The target is a putative Se/S carrier protein-like domain-containing protein from Photobacterium.

Target sequence: MEDSVTYIITFNSSHQALKAESKLKKAALLPKLISSPRAISSKCGFCIALEKCDWPNMTDTLKQLNVEYTHLYTRKLLNGVKHYDQQD

Starting nanobody, numbered sequentially along the chain: QVQLQESGGGSVQAGGSLRLSCVASGSISSFPITDWYRQAPGKQRELVAGITSSGRTAYGDFVKGRFTISRDNAKNTVYLQMDSLKPEDTAVYYCAAIEPEGEDGFRTYWGHGTQVTVSS

A model of the two together, with the target as the first chain:
């Protein structure tokens, strides 16, 4: 029940997703390029997953790193079921 | 410069199958993402499928399991297997490959497209 929280970042294109991945890697974050979850509407088939960490605010972090994206979600695993909450 | 050549398009009746090929002049495995897009007359270009250099795949919502993207590194080719074709799939299909370019970004190369026509 103490499931990890994952951030999901969506994009308008594969180009945008790759640029974001590059910037996040340079910031020593561990971005993972994943297939967009079915529950999330996205024009790009790929998203970035980031595990929760001790960040003051992920939206502010993305702005500070000049990462272009469409939406930010959190994914929680509750009773074996994935729940997605849009954060922006 | 990278050049992409699509092939395998043509006319087919609804319910039929086609396999599209995209051959690259450079190593296709070195591109972080290769995508298939399509564009019907009067419509915006839309994502059909994508594949990463590591083999992870993604599909547009309309695909619903009917299409499969794959890669053959030995042949430097990305494929789109299209099954259960519908008239709504009629479009020009484009291959796009994305390459790192400098510190600031990426560059997208596009093929010239191959026509797919599905008749009822």
């Amino acid at each position: 029940m103490e499931d990890s929280v994952t951030y999901i970042i969506t994009f308008n294109s594969s180009h945008q997703a790759l640029k974001a991945e590059s910037k996040l890697k340079k910031a020593a974050l561990l971005p993972k390029l994943i297939s967009s979850p079915r529950a999330i509407s996205s024009k790009c088939g790929f998203c970035i997953a980031l595990e929760k960490c001790d960040w003051p605010n992920m939206t502010d972090t993305l702005k500070q790193l000049n990462v272009e994206y469409t939406h930010l979600y959190t994914r929680k695993l509750l009773n074996g079921v994935k729940h997605y909450d849009q954060q922006d | 410069q990278v050049q992409l050549q699509e092939s395998g398009g043509g006319s087919v009746q609804a319910g039929g199958s086609l396999r599209l090929s995209c051959v690259a002049s450079g190593s296709i495995s070195s591109f972080p993402i290769t995508d298939w897009y399509r564009q019907a007359p009067g419509k915006q270009r839309e994502l059909v499928a994508g594949i990463t250099s590591s083999g992870r795949t993604a599909y547009g919502d309309f695909v619903k399991g009917r299409f499969t993207i794959s890669r053959d590194n030995a042949k430097n080719t990305v494929y789109l297997q299209m099954d259960s074709l519908k008239p709504e799939d009629t479009a020009v299909y484009y291959c796009a490959a994305i390459e790192p370019e400098g510190e600031d970004g990426f560059r997208t190369y596009w093929g010239h497209g191959t026509q797919v026509t599905v008749s009822s």

Every structure and change in binding described here is computed, not measured.

How is predicted binding affected by T52F/F106I? Very negatively. In the starting binder, T52 in CDR2 rests against the target's F46, and F106 in CDR3 lies on the target's helical residues L18 and K19. The variant has no reliable placement, so crowding at 52 and loss of the ring at 106 are both only possibilities.

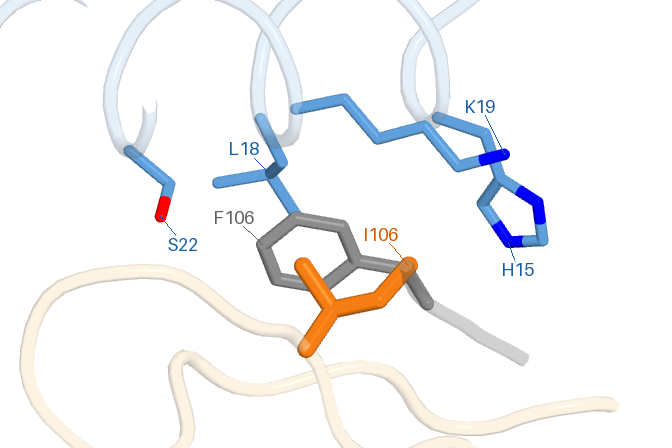
F106I near target H15, L18, K19 and S22, with the old side chain gray, the new one orange and target residues blue. These views use one predicted model apiece and draw its polar contacts as dashes; the text follows the consensus of the predictions, so the two can differ.

Would you say I51V/F106W hurts or helps? It hurts predicted binding badly. The binder's I51, in CDR2, only grazes target F46, while F106 covers L18 and K19. Tryptophan keeps an aromatic ring but may be too large here. With no trustworthy complex, we cannot separate the substitutions.

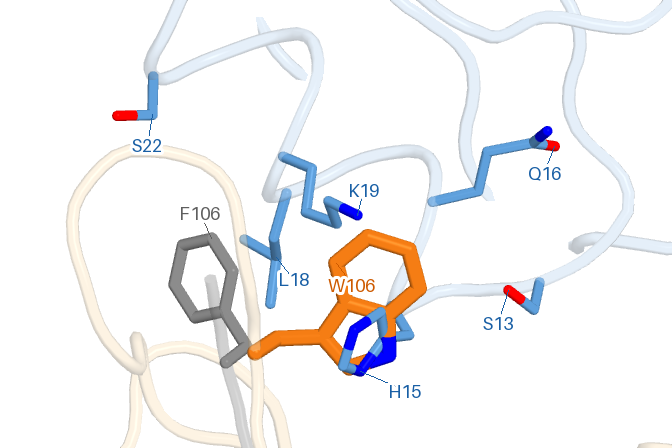
F106W overlaid on the earlier pose, near target H15, L18 and K19.

Is G50A/I51A/R56Y predicted to bind worse than the running best? Yes, far worse. All three sit in CDR2, where G50 and I51 brush target F46, and R56 hydrogen-bonds to the backbone of target L33 and leans on I34. The new geometry is uncertain, so the starting design stays.

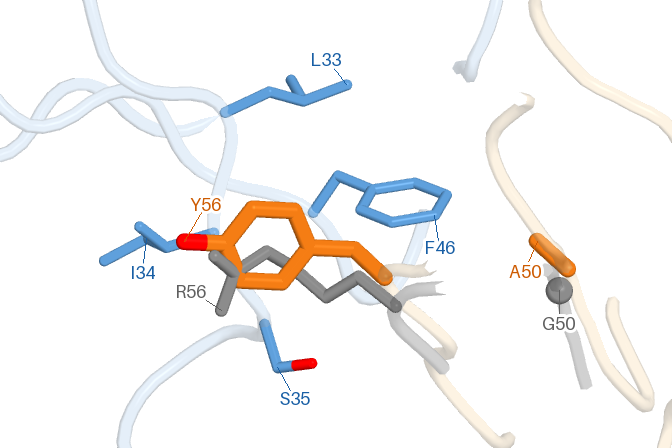
R56Y and G50A beside target L33, I34, S35 and F46.

What does D35Y/T57M/A58L do to predicted binding? It weakens it greatly. The binder's D35, in CDR1, hydrogen-bonds to target S14. In CDR2, the backbone of T57 bonds to target S35, and A58 fits against G45 and F46. Larger side chains may crowd these spots, though no dependable pose emerges to show it.

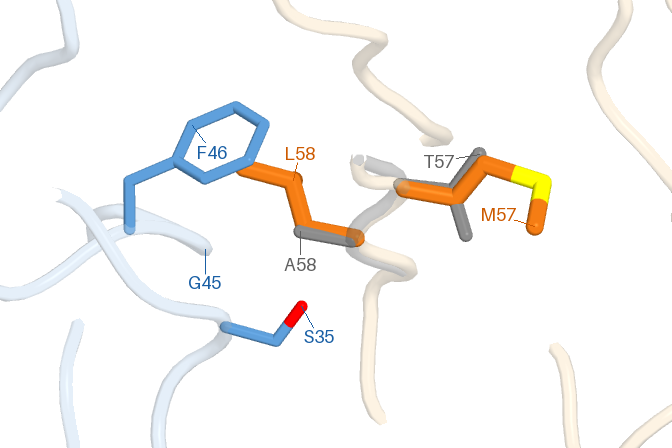
A58L and T57M overlaid on the earlier pose, beside target S35, G45 and F46.

Does R56I/R107E hurt or help? It helps, by prediction, and becomes the running best. I56 gives up arginine's bond to target L33 and only skims L33, I34, S35 and F46. In CDR3, R107 grazed target H15, whereas E107 makes no lasting contact. Meanwhile, the backbone of the binder's F106 gains a hydrogen bond to H15. That bond may contribute, as may shedding positive charge near a lysine-rich helix.

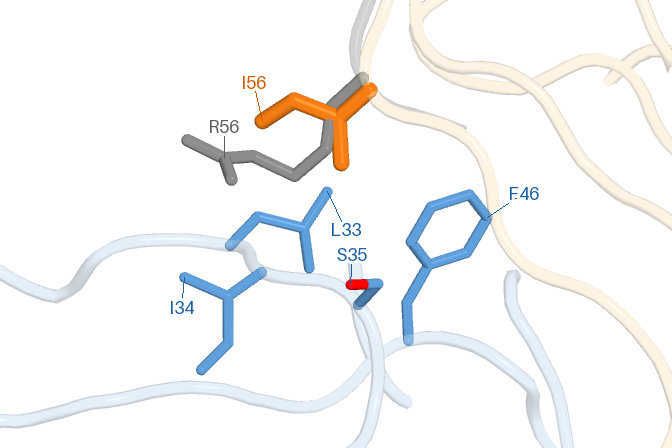
R56I beside target L33, I34, S35 and F46.

Is G50I/F106L a worse predicted binder than the running best? Yes, by a wide margin, and it cannot be placed with confidence. Isoleucine adds bulk where the binder's G50 just reaches target F46, and leucine removes the ring lying on L18 and K19. Every replacement of F106 so far fares badly, but each has a companion substitution.

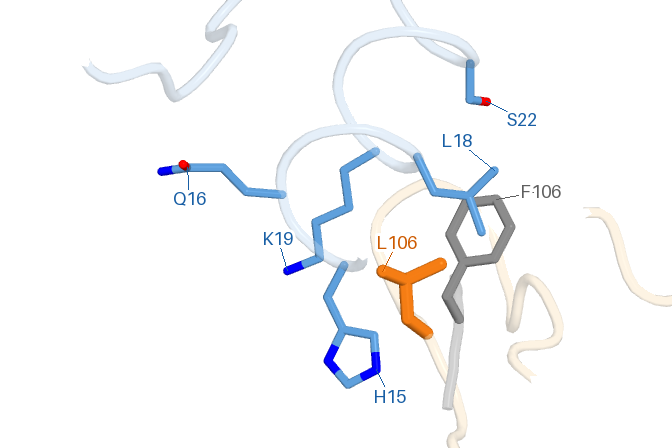
F106L near target H15, L18, K19 and S22.

How is computed binding affected by S29F/T52S? It isn't, really. Position 29, in CDR1, makes no persistent contact as either residue. Serine at 52 lacks threonine's methyl group, and packing on target F46 fades to a light touch on L33 and F46. We keep the running best.

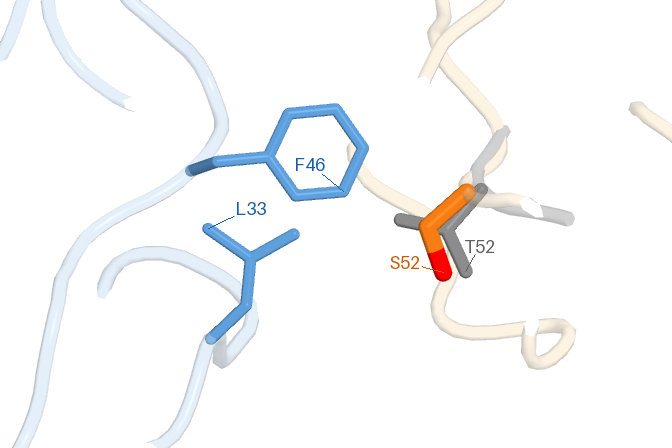
T52S beside target L33 and F46.

Would you expect P100R/E103D to hurt or help? It helps predicted binding, and both CDR3 substitutions carry forward. P100 had no regular contact, but R100 just reaches target S22. E103 brushed target K26, and the shorter D103 brushes both S22 and K26, keeping an acid near that lysine. The binder's F106 also now packs against H15. These modest changes suggest a better-seated loop without singling out either substitution.

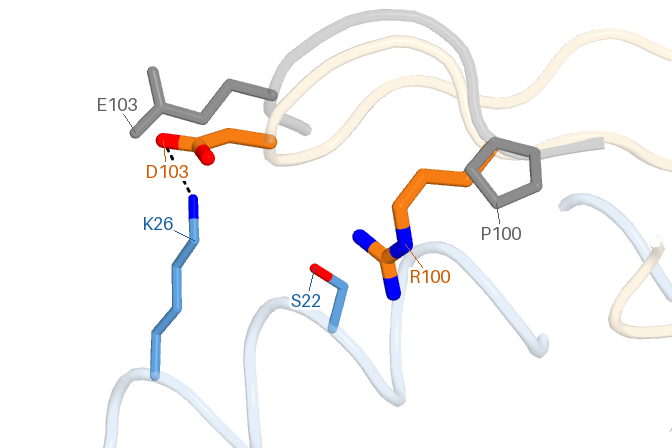
E103D and P100R near target S22 and K26.

Does P32A/A58N bind worse than the running best? Yes, it is predicted to. In CDR1, A32 rests on target L18 just as proline did. N58 keeps alanine's contacts with target G45 and F46 but loses the packing on S35. An amide placed there without a hydrogen-bond partner could be costly, although the cause is not isolated.

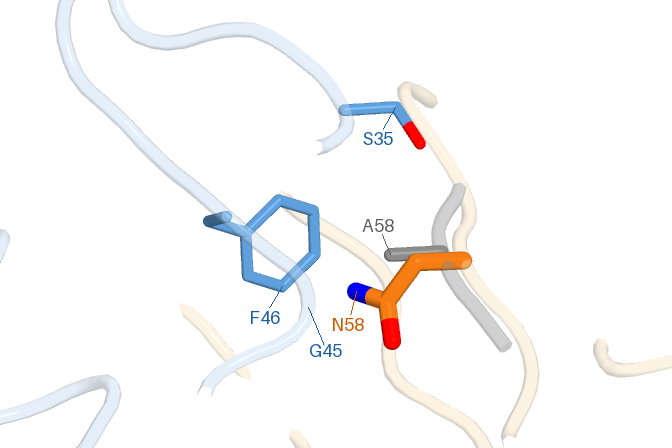
A58N beside target S35, G45 and F46.

How does predicted binding respond to P32A/I98V/G105I? Positively, giving us a new running best. A32 again keeps target L18. In CDR3, the smaller V98 retains isoleucine's contacts with target S14 and L18 and adds H15, while I105, like the glycine before it, has no stable contact. The binder's F106 extends its packing to S22. CDR3 may now fit the helix more closely, and P32A is evidently tolerable in this company.

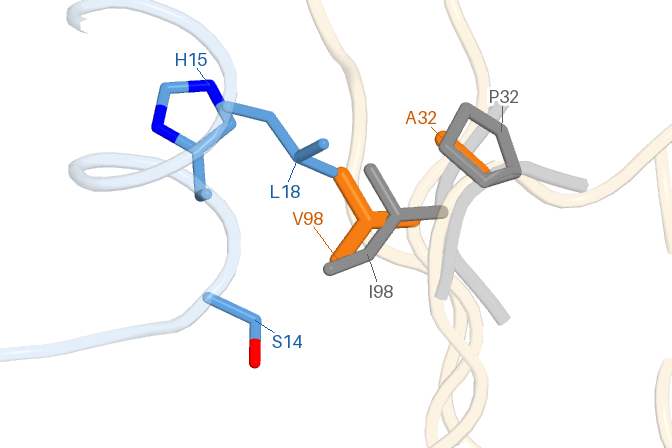
I98V and P32A near target S14, H15 and L18.

Does I33Y/D35V/D104W hurt or help? It hurts predicted binding, and the binder docks differently. Previously, I33 in CDR1 packed on target S14, L18 and F46, and D35 bonded to S14. D104 in CDR3 bonded to S22, lay against K23 and formed a salt bridge with K26. Now Y33 bonds to the backbone of target K52 and packs on C53 and W55, V35 also meets W55, and W104 rests on target K32. These new contacts apparently do not repay the loss of the original ones.

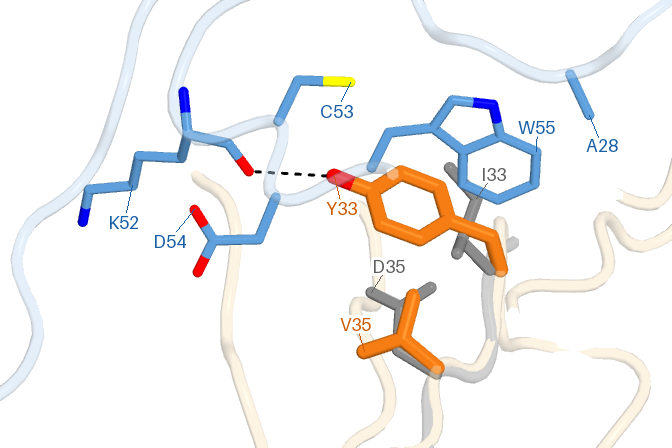
I33Y and D35V, with the two binders superimposed, near target K52, C53 and W55.

Is T57I/A58N worse than the running best in predicted binding? No, it is about equivalent. T57 only skimmed target S35 and F46, whereas I57 bonds to S35 through its backbone. N58 keeps alanine's packing on G45 and F46, and this time hydrogen-bonds to S35 and the backbone of G45. The binder's I56 also settles onto F46. Polar groups must give up water to form such bonds, which may explain why they bring no clear gain.

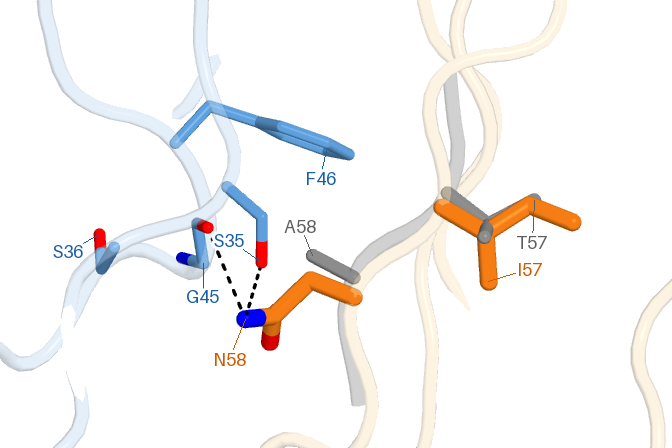
A58N and T57I beside target S35, G45 and F46.

What effect does T52S/G102A have on predicted binding? Hardly any. S52 packs on target F46 as threonine did, and the binder's I56 joins it there. Position 102, in CDR3, has no consistent contact before or after. The methyl group at 52 again looks dispensable, and the running best stands.

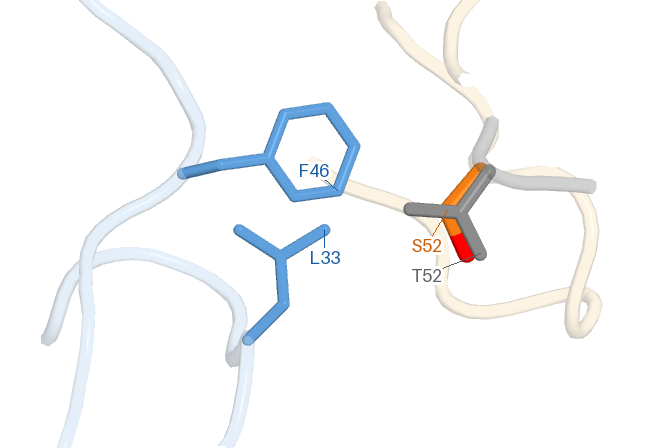
T52S next to target L33 and F46.

Would you say D35L/G50M hurts or helps? It hurts severely in the prediction, leaving no credible pose. Leucine cannot make the side-chain hydrogen bond that the binder's D35 offers target S14, and methionine puts a long side chain where glycine sat beside F46. Either could be responsible.

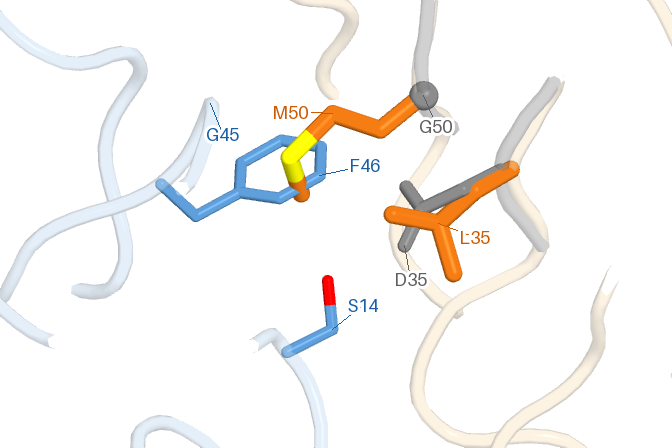
G50M and D35L overlaid on the earlier pose, near target S14, G45 and F46.

Is T52S/A58N expected to bind worse than the running best? No, about equally, and it is not adopted. S52 keeps the contact with target F46, which the binder's I56 also gains. N58 still packs on G45 and F46, and trades alanine's contact with S35 for a bond to the G45 backbone. Asparagine seems acceptable here when its amide finds a partner.

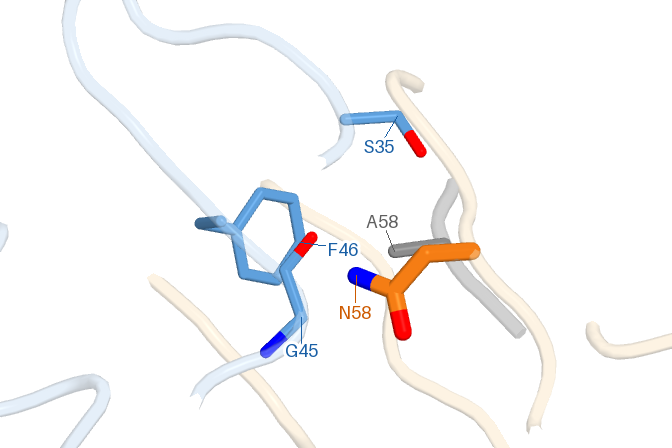
A58N next to target S35, G45 and F46.

How is modelled binding affected by T57Y/V98Y? Very little, so neither substitution is kept. Y57 grazes target S35 and F46 as threonine did, and Y98 covers the same S14, H15 and L18 as valine. The binder's D103 gains packing on K26, while its F106 loses S22. Position 98 evidently has room for a ring, without a clear benefit.

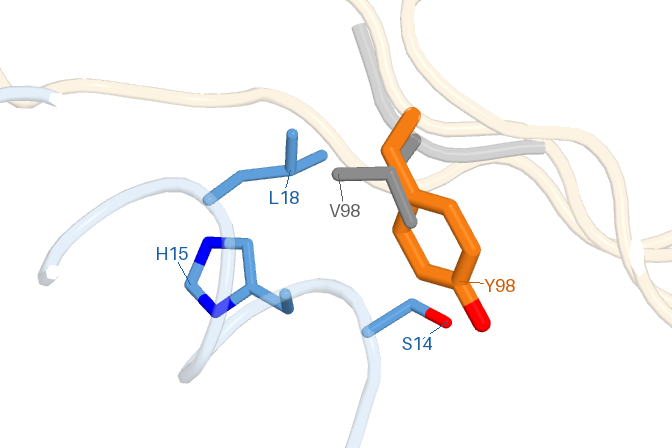
V98Y near target S14, H15 and L18.

The best design overall is therefore P32A/R56I/I98V/P100R/E103D/G105I/R107E. It is predicted to bind far better than the starting nanobody, with a confidently modelled interface.

Final sequence: QVQLQESGGGSVQAGGSLRLSCVASGSISSFAITDWYRQAPGKQRELVAGITSSGITAYGDFVKGRFTISRDNAKNTVYLQMDSLKPEDTAVYYCAAVEREGDDIFETYWGHGTQVTVSS

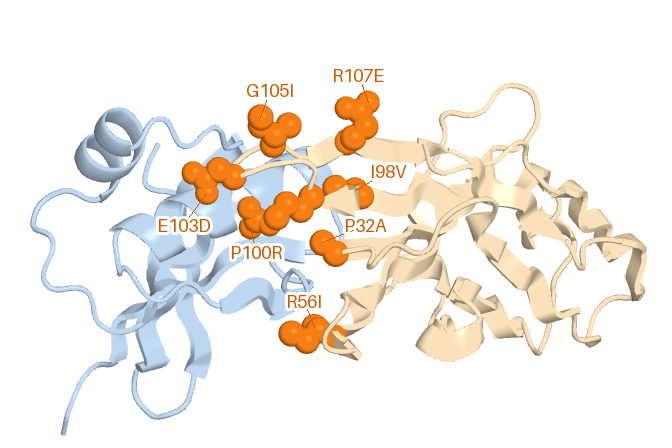
The final complex, with the target pale blue, the binder pale orange and side chains that differ from the start as orange spheres.

So what does this target want from a binder? The predictions favor nonpolar cover around its L18, supplied by the binder's A32, I33, V98 and F106, with the F106 backbone bonding to target H15. Position 98 also accepts tyrosine. Around target F46, they favor compact side chains: I33, threonine or serine at 52, and alanine at 58, where asparagine at best breaks even.

Around that core, they favor complementary polar groups. The binder's D35 bonds to target S14, and its R100 and D104 bond to S22. The acids D103 and D104 pair with target K26, and the framework's D61 pairs with target R38.

The predictions argue against replacing the binder's F106 or D35, enlarging G50, or putting large hydrophobic residues at 33, 52, 58 or 104. Those substitutions only appear in combinations, so each is a caution rather than a proven cause of weaker predicted binding.